# Computational notebook: a minibinder against TsaE

The target was the tRNA threonylcarbamoyladenosine biosynthesis protein TsaE from the Parcubacteria group, and the binder was a 94-residue minibinder.

Target sequence: MKRYITKSPAKTRALARNIAENPKRPRPTQGATVLGLIGDLGAGKTTFIKSFIRSMGVKKRITSPTFLILRRFAINNKIFKNIFHVDAYRIKDEKDLRGINIRDVLKEPSNIVLVEWADRIKKVLPKETIWVKFKYGKERDEREITID

Starting binder sequence: MYTEIKANKYTKYKFEINEDGSLNARQEIKTEKSKTAYVLALQYDKKTNEYYLQIWFVDSKGIANELAEYDIDEETYKEIKKELLELMEKLLKQ

A model of the two together, with the target as the first chain:
Amino acid sequence: MKRYITKSPAKTRALARNIAENPKRPRPTQGATVLGLIGDLGAGKTTFIKSFIRSMGVKKRITSPTFLILRRFAINNKIFKNIFHVDAYRIKDEKDLRGINIRDVLKEPSNIVLVEWADRIKKVLPKETIWVKFKYGKERDEREITID
Amino acid sequence: MYTEIKANKYTKYKFEINEDGSLNARQEIKTEKSKTAYVLALQYDKKTNEYYLQIWFVDSKGIANELAEYDIDEETYKEIKKELLELMEKLLKQ
């Protein structure tokens, strides 16, 4: 478990870049590399995700309509072929995932899967999920980010 | 706010208007064996004052892929938004 204090959005973006570019990042024994992001609205999850995806080589805008739950970004990397963004903000229970083949995405070792609001779908996530927890810090722009 | 409208046996439309005024229009096509969708996302980035249009395709596995993105000016944004709202109203009246 590692704990970081970021004092600005720029520092949160830098942390995301460092984690995305880390060659020593632990790999799961099976399936996709999954990061589960948890935290209140405005705590830095989306800032982190956008910087992570950008640093993996995605050049287009990383914004999307709110009702796109599962988005794919193709990347040119030696290990990974895709980054998926799962936005679970609107998920109330498992029936909201009906028609979305998230399990196949999670089984593929060449995928990185970034799950925003991951506590809402914790039951479908692999045991080796890397949990990233966001909390407001003591100052307005300060965030506490814990990575298990 | 969003509105869902069944246009015919196979086609539903979903319109969502966000708090910043951006508008997403989804055309969902469902058959016996598949459900796919096209999404027009009319977007405004308040921090950069940029207007843009995204086109997304959601495949039968629920995976969304961006097909196209266009930078547009504010006048074009307003015109597209007007057209999409008029389509929504037309569909609601049928």

The site ran along the target's K60–F73 stretch, a loop leading into a strand, with nearby contributions from F84, R90, the G99–N101 loop and V105. It mixed exposed hydrophobic groups (P65, F67, L68, L70) with positive charges (K60, R61, R71, R72, R90).

In the starting model, the binder's K14, N24, R26 and V39 lay against target F67. Its Y52 and W56 covered the region from R61 to R71, and I63 sat against L70, R72 and F84. Binder acids E50, E69 and D71 paired with target R61. The backbone of binder A64 bonded to the backbones of L70 and R72, joining the two chains along their strands.

Every structure here, and every gain, loss or tie, was computed; nothing was measured. Each variant was compared with the template, meaning the best design so far.

## 1. N65D

Engagement of the target by the N65D variant was predicted to intensify. Binder position 65, in strand 6, faced target R72. The original asparagine made a hydrogen bond to that arginine; the aspartate formed a salt bridge with it. A full negative charge probably suited the positive R72 better than a neutral amide did. D65 was carried into the template.

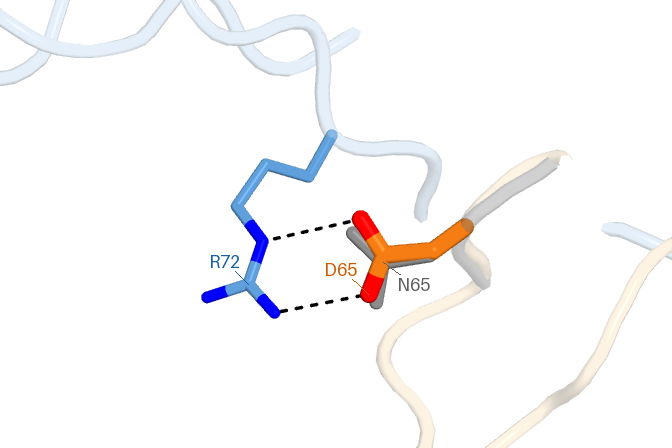
Close-up of N65D, with the old side chain in gray, the new one in orange and target residue R72 in blue. Throughout, dashed lines are the polar contacts of just the one model drawn; a bond that most other predictions lack is treated as absent in the text.

## 2. G62D

G62D was predicted to weaken binding severely. G62 opened strand 6, lightly touching target L70, G99 and I100. The aspartate pressed against I100, while binder E66 picked up a contact with K60. A likely reason is that a larger, charged side chain was a poor neighbor for the greasy I100. The template kept G62.

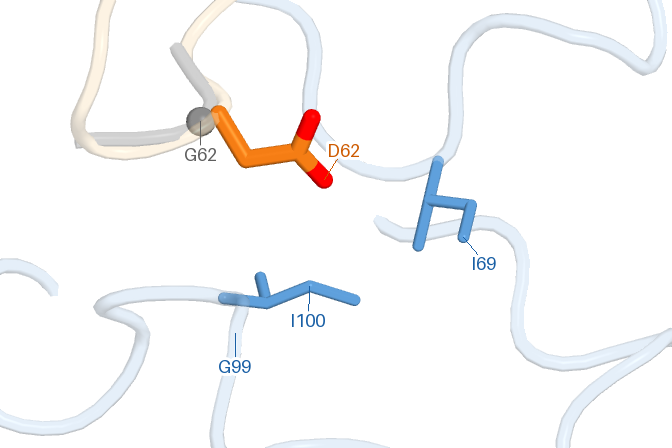
Close-up of G62D, with target residues I69, G99 and I100.

## 3. E66Q

So here's the deal with the E66Q variant: it was predicted to bind the target worse. In strand 6, E66 brushed target K60 and R61, and the glutamine touched the same two residues just as lightly. With the contacts unchanged, the loss of a negative charge beside two positive residues is the plainest explanation. The template kept E66.

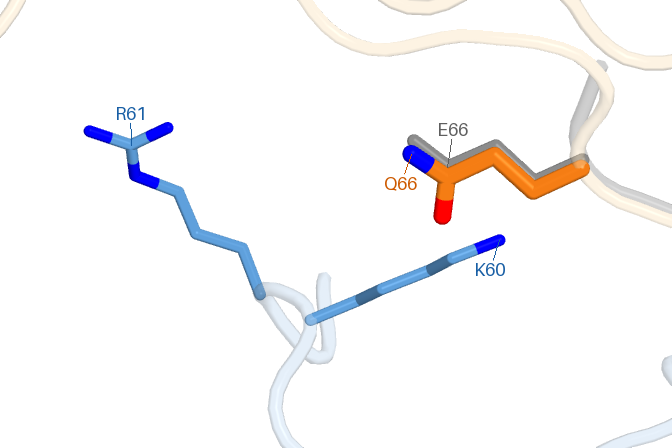
Close-up of E66Q, with target residues K60 and R61.

## 4. D65T

Engagement of the target by the D65T variant was predicted to wane. This substitution revisited the position changed in N65D. The salt bridge between D65 and target R72 disappeared, leaving threonine only grazing the arginine. Nearby, binder Y52 exchanged its packing on T63 for a hydrogen bond, and E16 came away from T66. Threonine has no charge to offer R72, which probably accounts for much of the loss. D65 stayed.

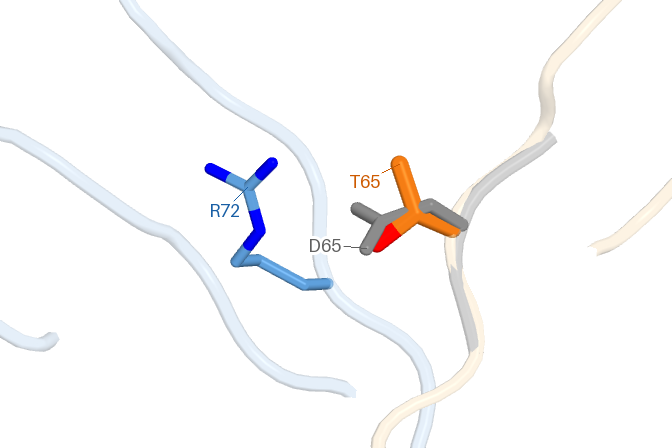
Close-up of D65T, with target residue R72.

## 5. Y52E

Y52E was predicted to weaken binding severely. In strand 5, Y52 lay against target R61 and T63. The glutamate formed a salt bridge with R61 but no longer packed on T63, and binder E69 lost its own salt bridge with R61. E66 gained one with K60. The new charge pair seems to have replaced an existing one at the cost of an aromatic ring. The template kept Y52.

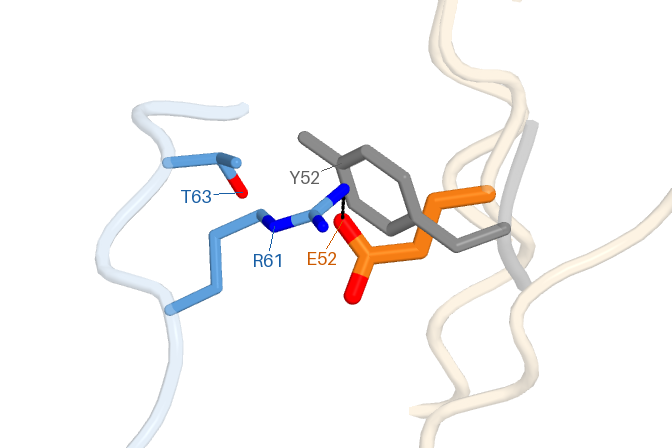
Close-up of Y52E, with target residues R61 and T63.

## 6. E16V

So here's the deal with the E16V variant: it was predicted to bind the target about the same. In strand 2, E16 had a hydrogen bond to target T66, a salt bridge with R90, and packing on T66 and F67. Valine kept only the packing. Those retained contacts may have offset the lost polar ones, though the model does not show this directly. The substitution was not carried forward.

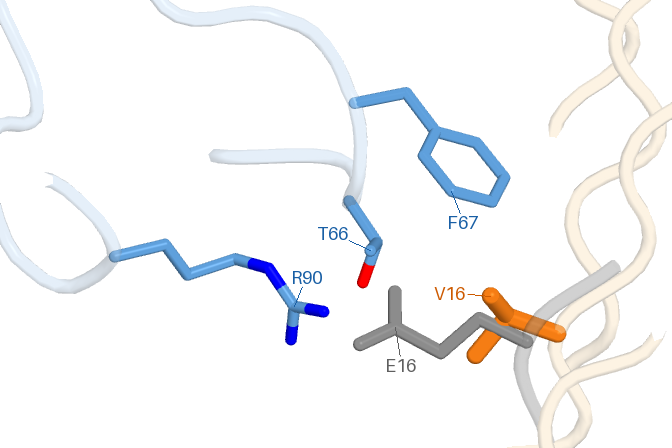
Close-up of E16V, with target residues T66, F67 and R90.

## 7. Y52F

Engagement of the target by the Y52F variant was predicted to intensify. Phenylalanine kept the packing of Y52 on target R61 and T63, and the side chain of neighboring Q54 gained a hydrogen bond to the backbone of R61. The tyrosine hydroxyl had no listed bond to the target in the template, so removing it probably cost little while the useful ring remained. F52 joined D65 in the template.

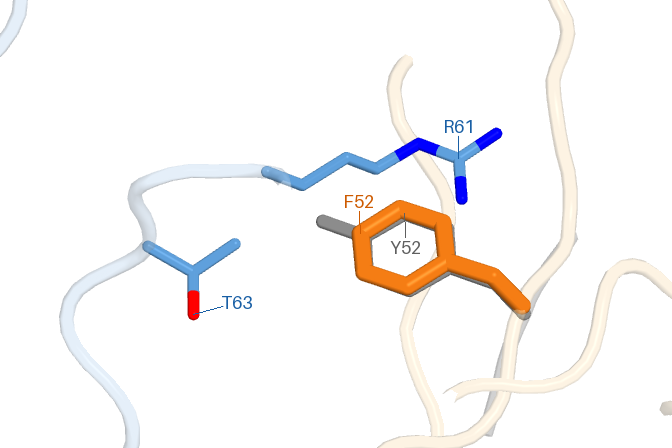
Close-up of Y52F, with target residues R61 and T63.

## 8. L23Y

L23Y was predicted to have no effect on binding. Position 23, in strand 3, made no lasting contact with the target as either leucine or tyrosine. A side chain away from the interface would be expected to matter little to it directly. The template kept L23.

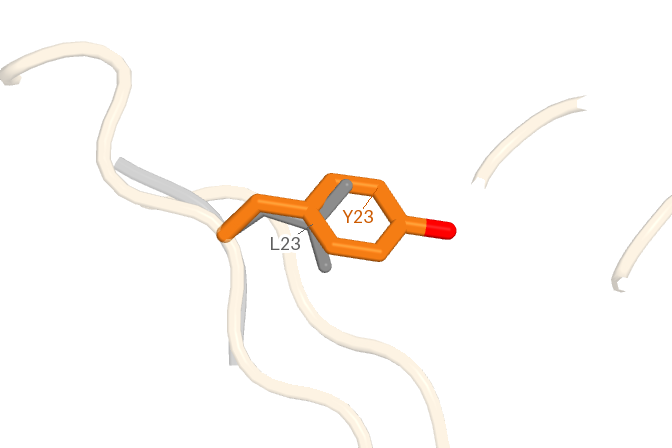
Close-up of L23Y, with no target residue close enough to be drawn.

## 9. F57Y

So here's the deal with the F57Y variant: it was predicted to bind the target about the same. F57 sat in strand 5 beside the interface residue W56, yet did not itself reach the target. Neither did tyrosine, so the added hydroxyl had no target partner. The template kept F57.

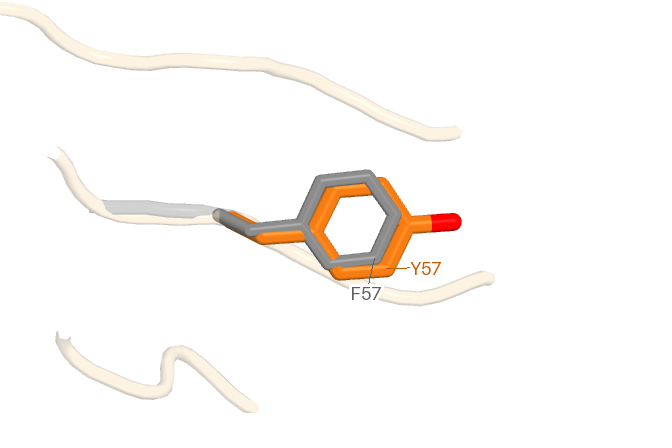
Close-up of F57Y, with no target residue close enough to be drawn.

## 10. K14Y

Engagement of the target by the K14Y variant was predicted to wane. K14, in strand 2, packed on target F67, and so did the tyrosine. The surroundings changed more: binder N24 lost its hydrogen bond to T66 and its packing on F67, and E16 left T66. New contacts, including Y2 against R90 and a hydrogen bond from Q43 to the S64 backbone, did not make up the difference. The bulkier ring may have disturbed its neighbors. The template kept K14.

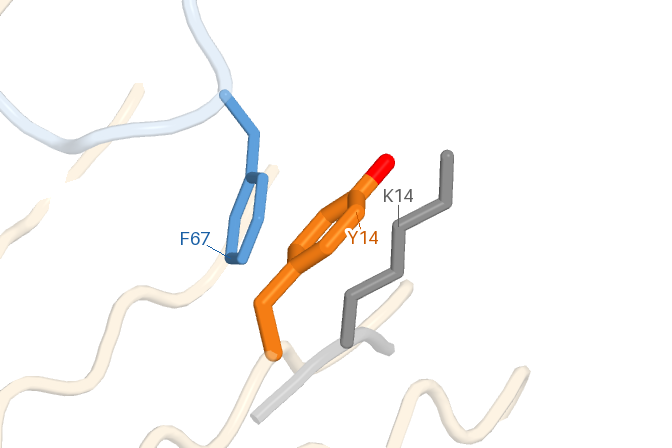
Close-up of K14Y, with the old binder laid onto the new pose and target residue F67 shown.

## 11. F52I

F52I was predicted to weaken binding severely. The template's F52 covered target R61 and T63; isoleucine reached only R61, and Q54 lost its hydrogen bond to the R61 backbone. Isoleucine is hydrophobic but lacks a flat aromatic ring, which suggests that greasiness alone was not enough here. The template kept F52.

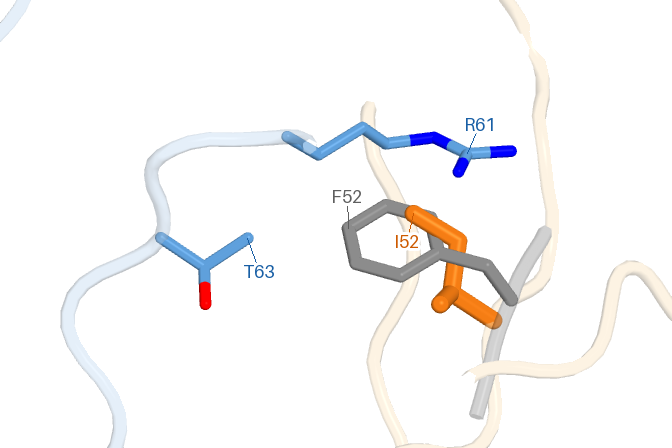
Close-up of F52I, with target residues R61 and T63.

## 12. T3I, K14Y, N24V, R26I

So here's the deal with the T3I, K14Y, N24V, R26I variant: it was predicted to bind the target worse. Position 3 touched nothing on the target before or after. Y14 lost the packing on target F67. V24 gave up a hydrogen bond to T66 and most of its packing, while I26 still packed on F67 but lost a hydrogen bond to its backbone. Fewer polar partners around T66 and F67 may have contributed, but the substitutions came together and their shares cannot be separated. None was carried forward.

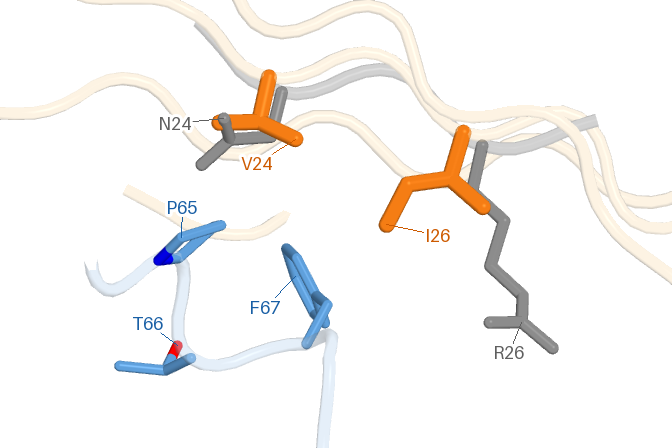
Close-up of N24V and R26I, with target residues P65, T66 and F67.

## 13. K14R

Engagement of the target by the K14R variant was predicted to wane. Arginine preserved the positive charge of K14 but not its packing on target F67. Binder Y2 also left F67, and E16 lost its contacts with T66, although V39 moved onto F67. Charge alone apparently could not replace lysine's fit. The template kept K14.

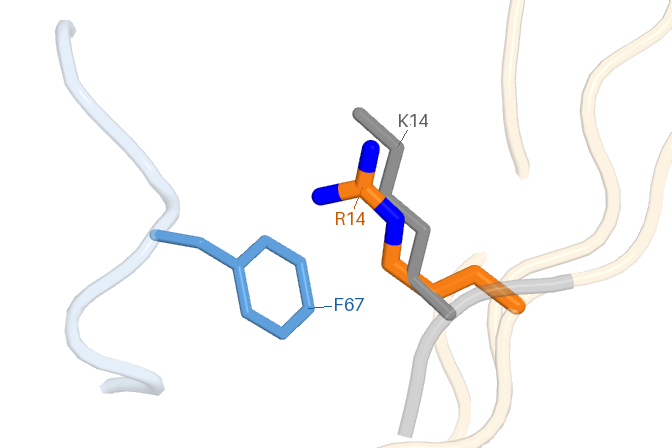
Close-up of K14R, with target residue F67.

## 14. I63M

I63M was predicted to weaken binding. I63, in strand 6, packed on target L70, R72 and F84; methionine held R72 and F84 but lost L70. Both side chains are hydrophobic, so the difference more likely lay in shape than in polarity. The template kept I63.

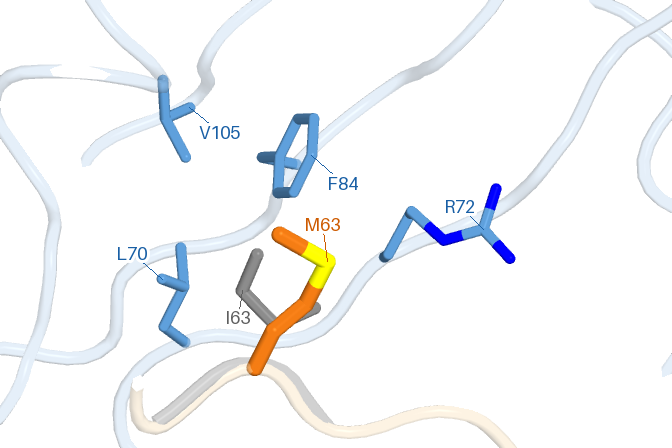
Close-up of I63M, with target residues L70, R72, F84 and V105.

## 15. F52W, K61E, A64L, E66N

So here's the deal with the F52W, K61E, A64L, E66N variant: it was predicted to bind the target far worse. In the template, F52 covered target R61 and T63, K61 met N101, A64 bonded through its backbone to L70 and R72, and the backbone of E66 bonded to K60. The model could not place the altered binder reliably, so its new contacts could not be read. Nor could blame be assigned to any one substitution. All four were dropped.

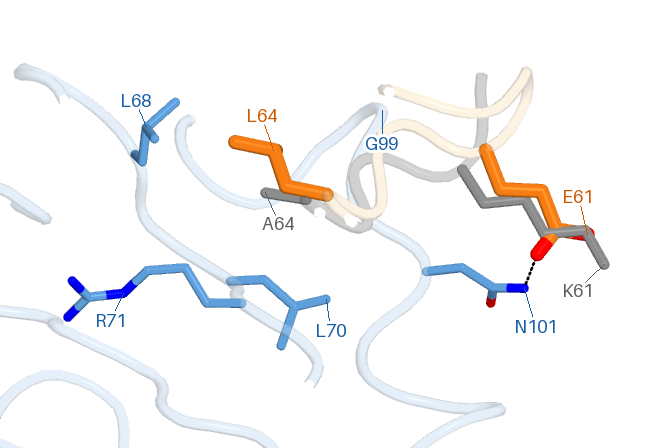
Close-up of A64L and K61E, with target residues L68, L70, R71, G99 and N101.

## 16. K61M

Engagement of the target by the K61M variant was predicted to persist unchanged. K61, in the loop before strand 6, shared a backbone-to-backbone hydrogen bond with target N101 and packed on it. Methionine did both. The lysine's charge was therefore probably of little importance here. The template kept K61.

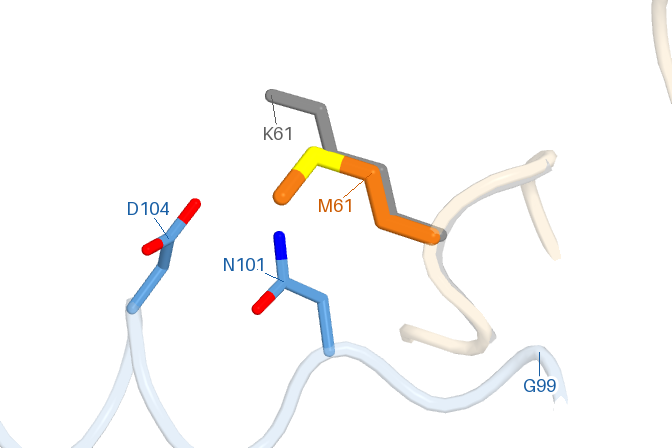
Close-up of K61M, with target residues G99, N101 and D104.

## 17. D59I

D59I was predicted to weaken binding severely. D59, at the end of strand 5, only grazed target R72, and isoleucine made no lasting contact. Binder D65 also stopped packing on R72, while A64 gained packing on L68. Losing a negative charge near R72 may have hurt, but such a slight contact does not fully explain so large a drop. The template kept D59.

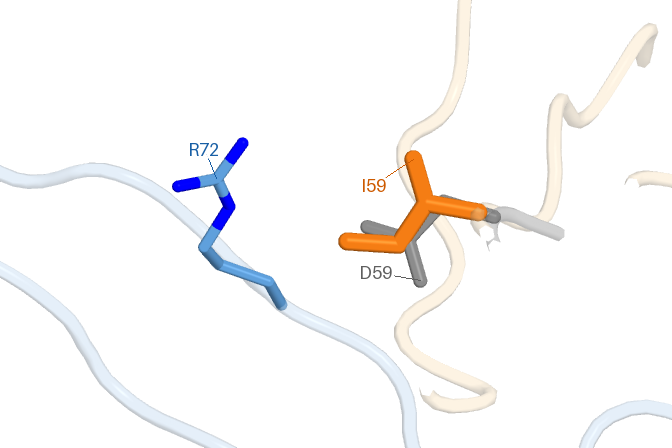
Close-up of D59I, with target residue R72.

## 18. Y10K, Q43F, T48K, L92K

So here's the deal with the Y10K, Q43F, T48K, L92K variant: it was predicted to bind the target better. Q43, in strand 4, had no lasting target contact, whereas F43 packed on target T63 and P65. W56 gained packing on P65; A41 lost its own there, and E16 lost its hydrogen bond to T66. The three new lysines touched nothing on the target. F43's hydrophobic ring offers a plausible reason for the gain, but no variant tested it alone. All four substitutions entered the template.

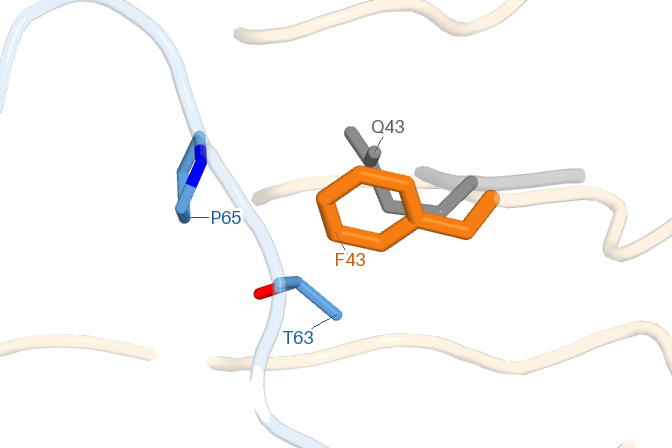
Close-up of Q43F, with target residues T63 and P65.

## The resulting design

This last template was the best design overall, predicted to bind far better than the starting one. It combined N65D, Y52F, Y10K, Q43F, T48K and L92K.

Final binder sequence: MYTEIKANKKTKYKFEINEDGSLNARQEIKTEKSKTAYVLALFYDKKKNEYFLQIWFVDSKGIADELAEYDIDEETYKEIKKELLELMEKLKKQ

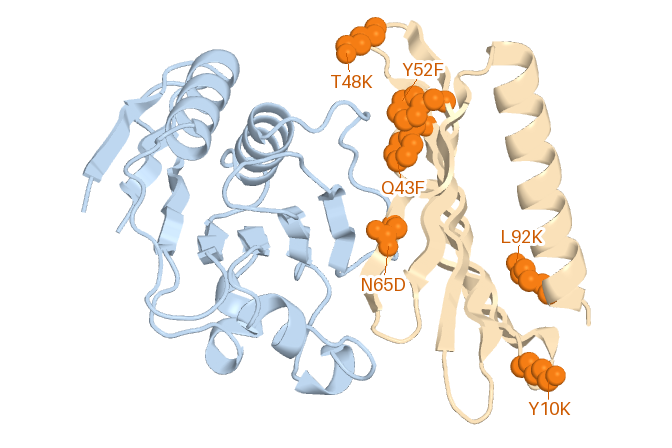
The whole final complex, with the target in pale blue, the binder in pale orange and the side chains that differ from the start as orange spheres.

## What this target wants from a binder

The predictions favored an aromatic ring at binder position 52, over target R61 and T63. Phenylalanine did better than tyrosine, while isoleucine and glutamate did far worse; tryptophan was tried only in a group. Near target R72, they favored aspartate at 65 over asparagine or threonine, and aspartate at 59 over isoleucine. Glutamate at 66 was preferred to glutamine beside K60 and R61.

Shape mattered too. Isoleucine at 63 suited the surface around L70 better than methionine, and glycine at 62 was far better than aspartate near I100. At 14, lysine outperformed both tyrosine and arginine against F67. Phenylalanine at 43 looked promising over T63 and P65, though its benefit was never isolated.

Some positions were more tolerant: 16 accepted glutamate or valine, and 61 accepted lysine or methionine while its backbone bond to N101 held. The predictions favor keeping the aromatic cover and well-placed acids, and avoiding bulk at 62 or a new charge that merely displaces an existing salt bridge.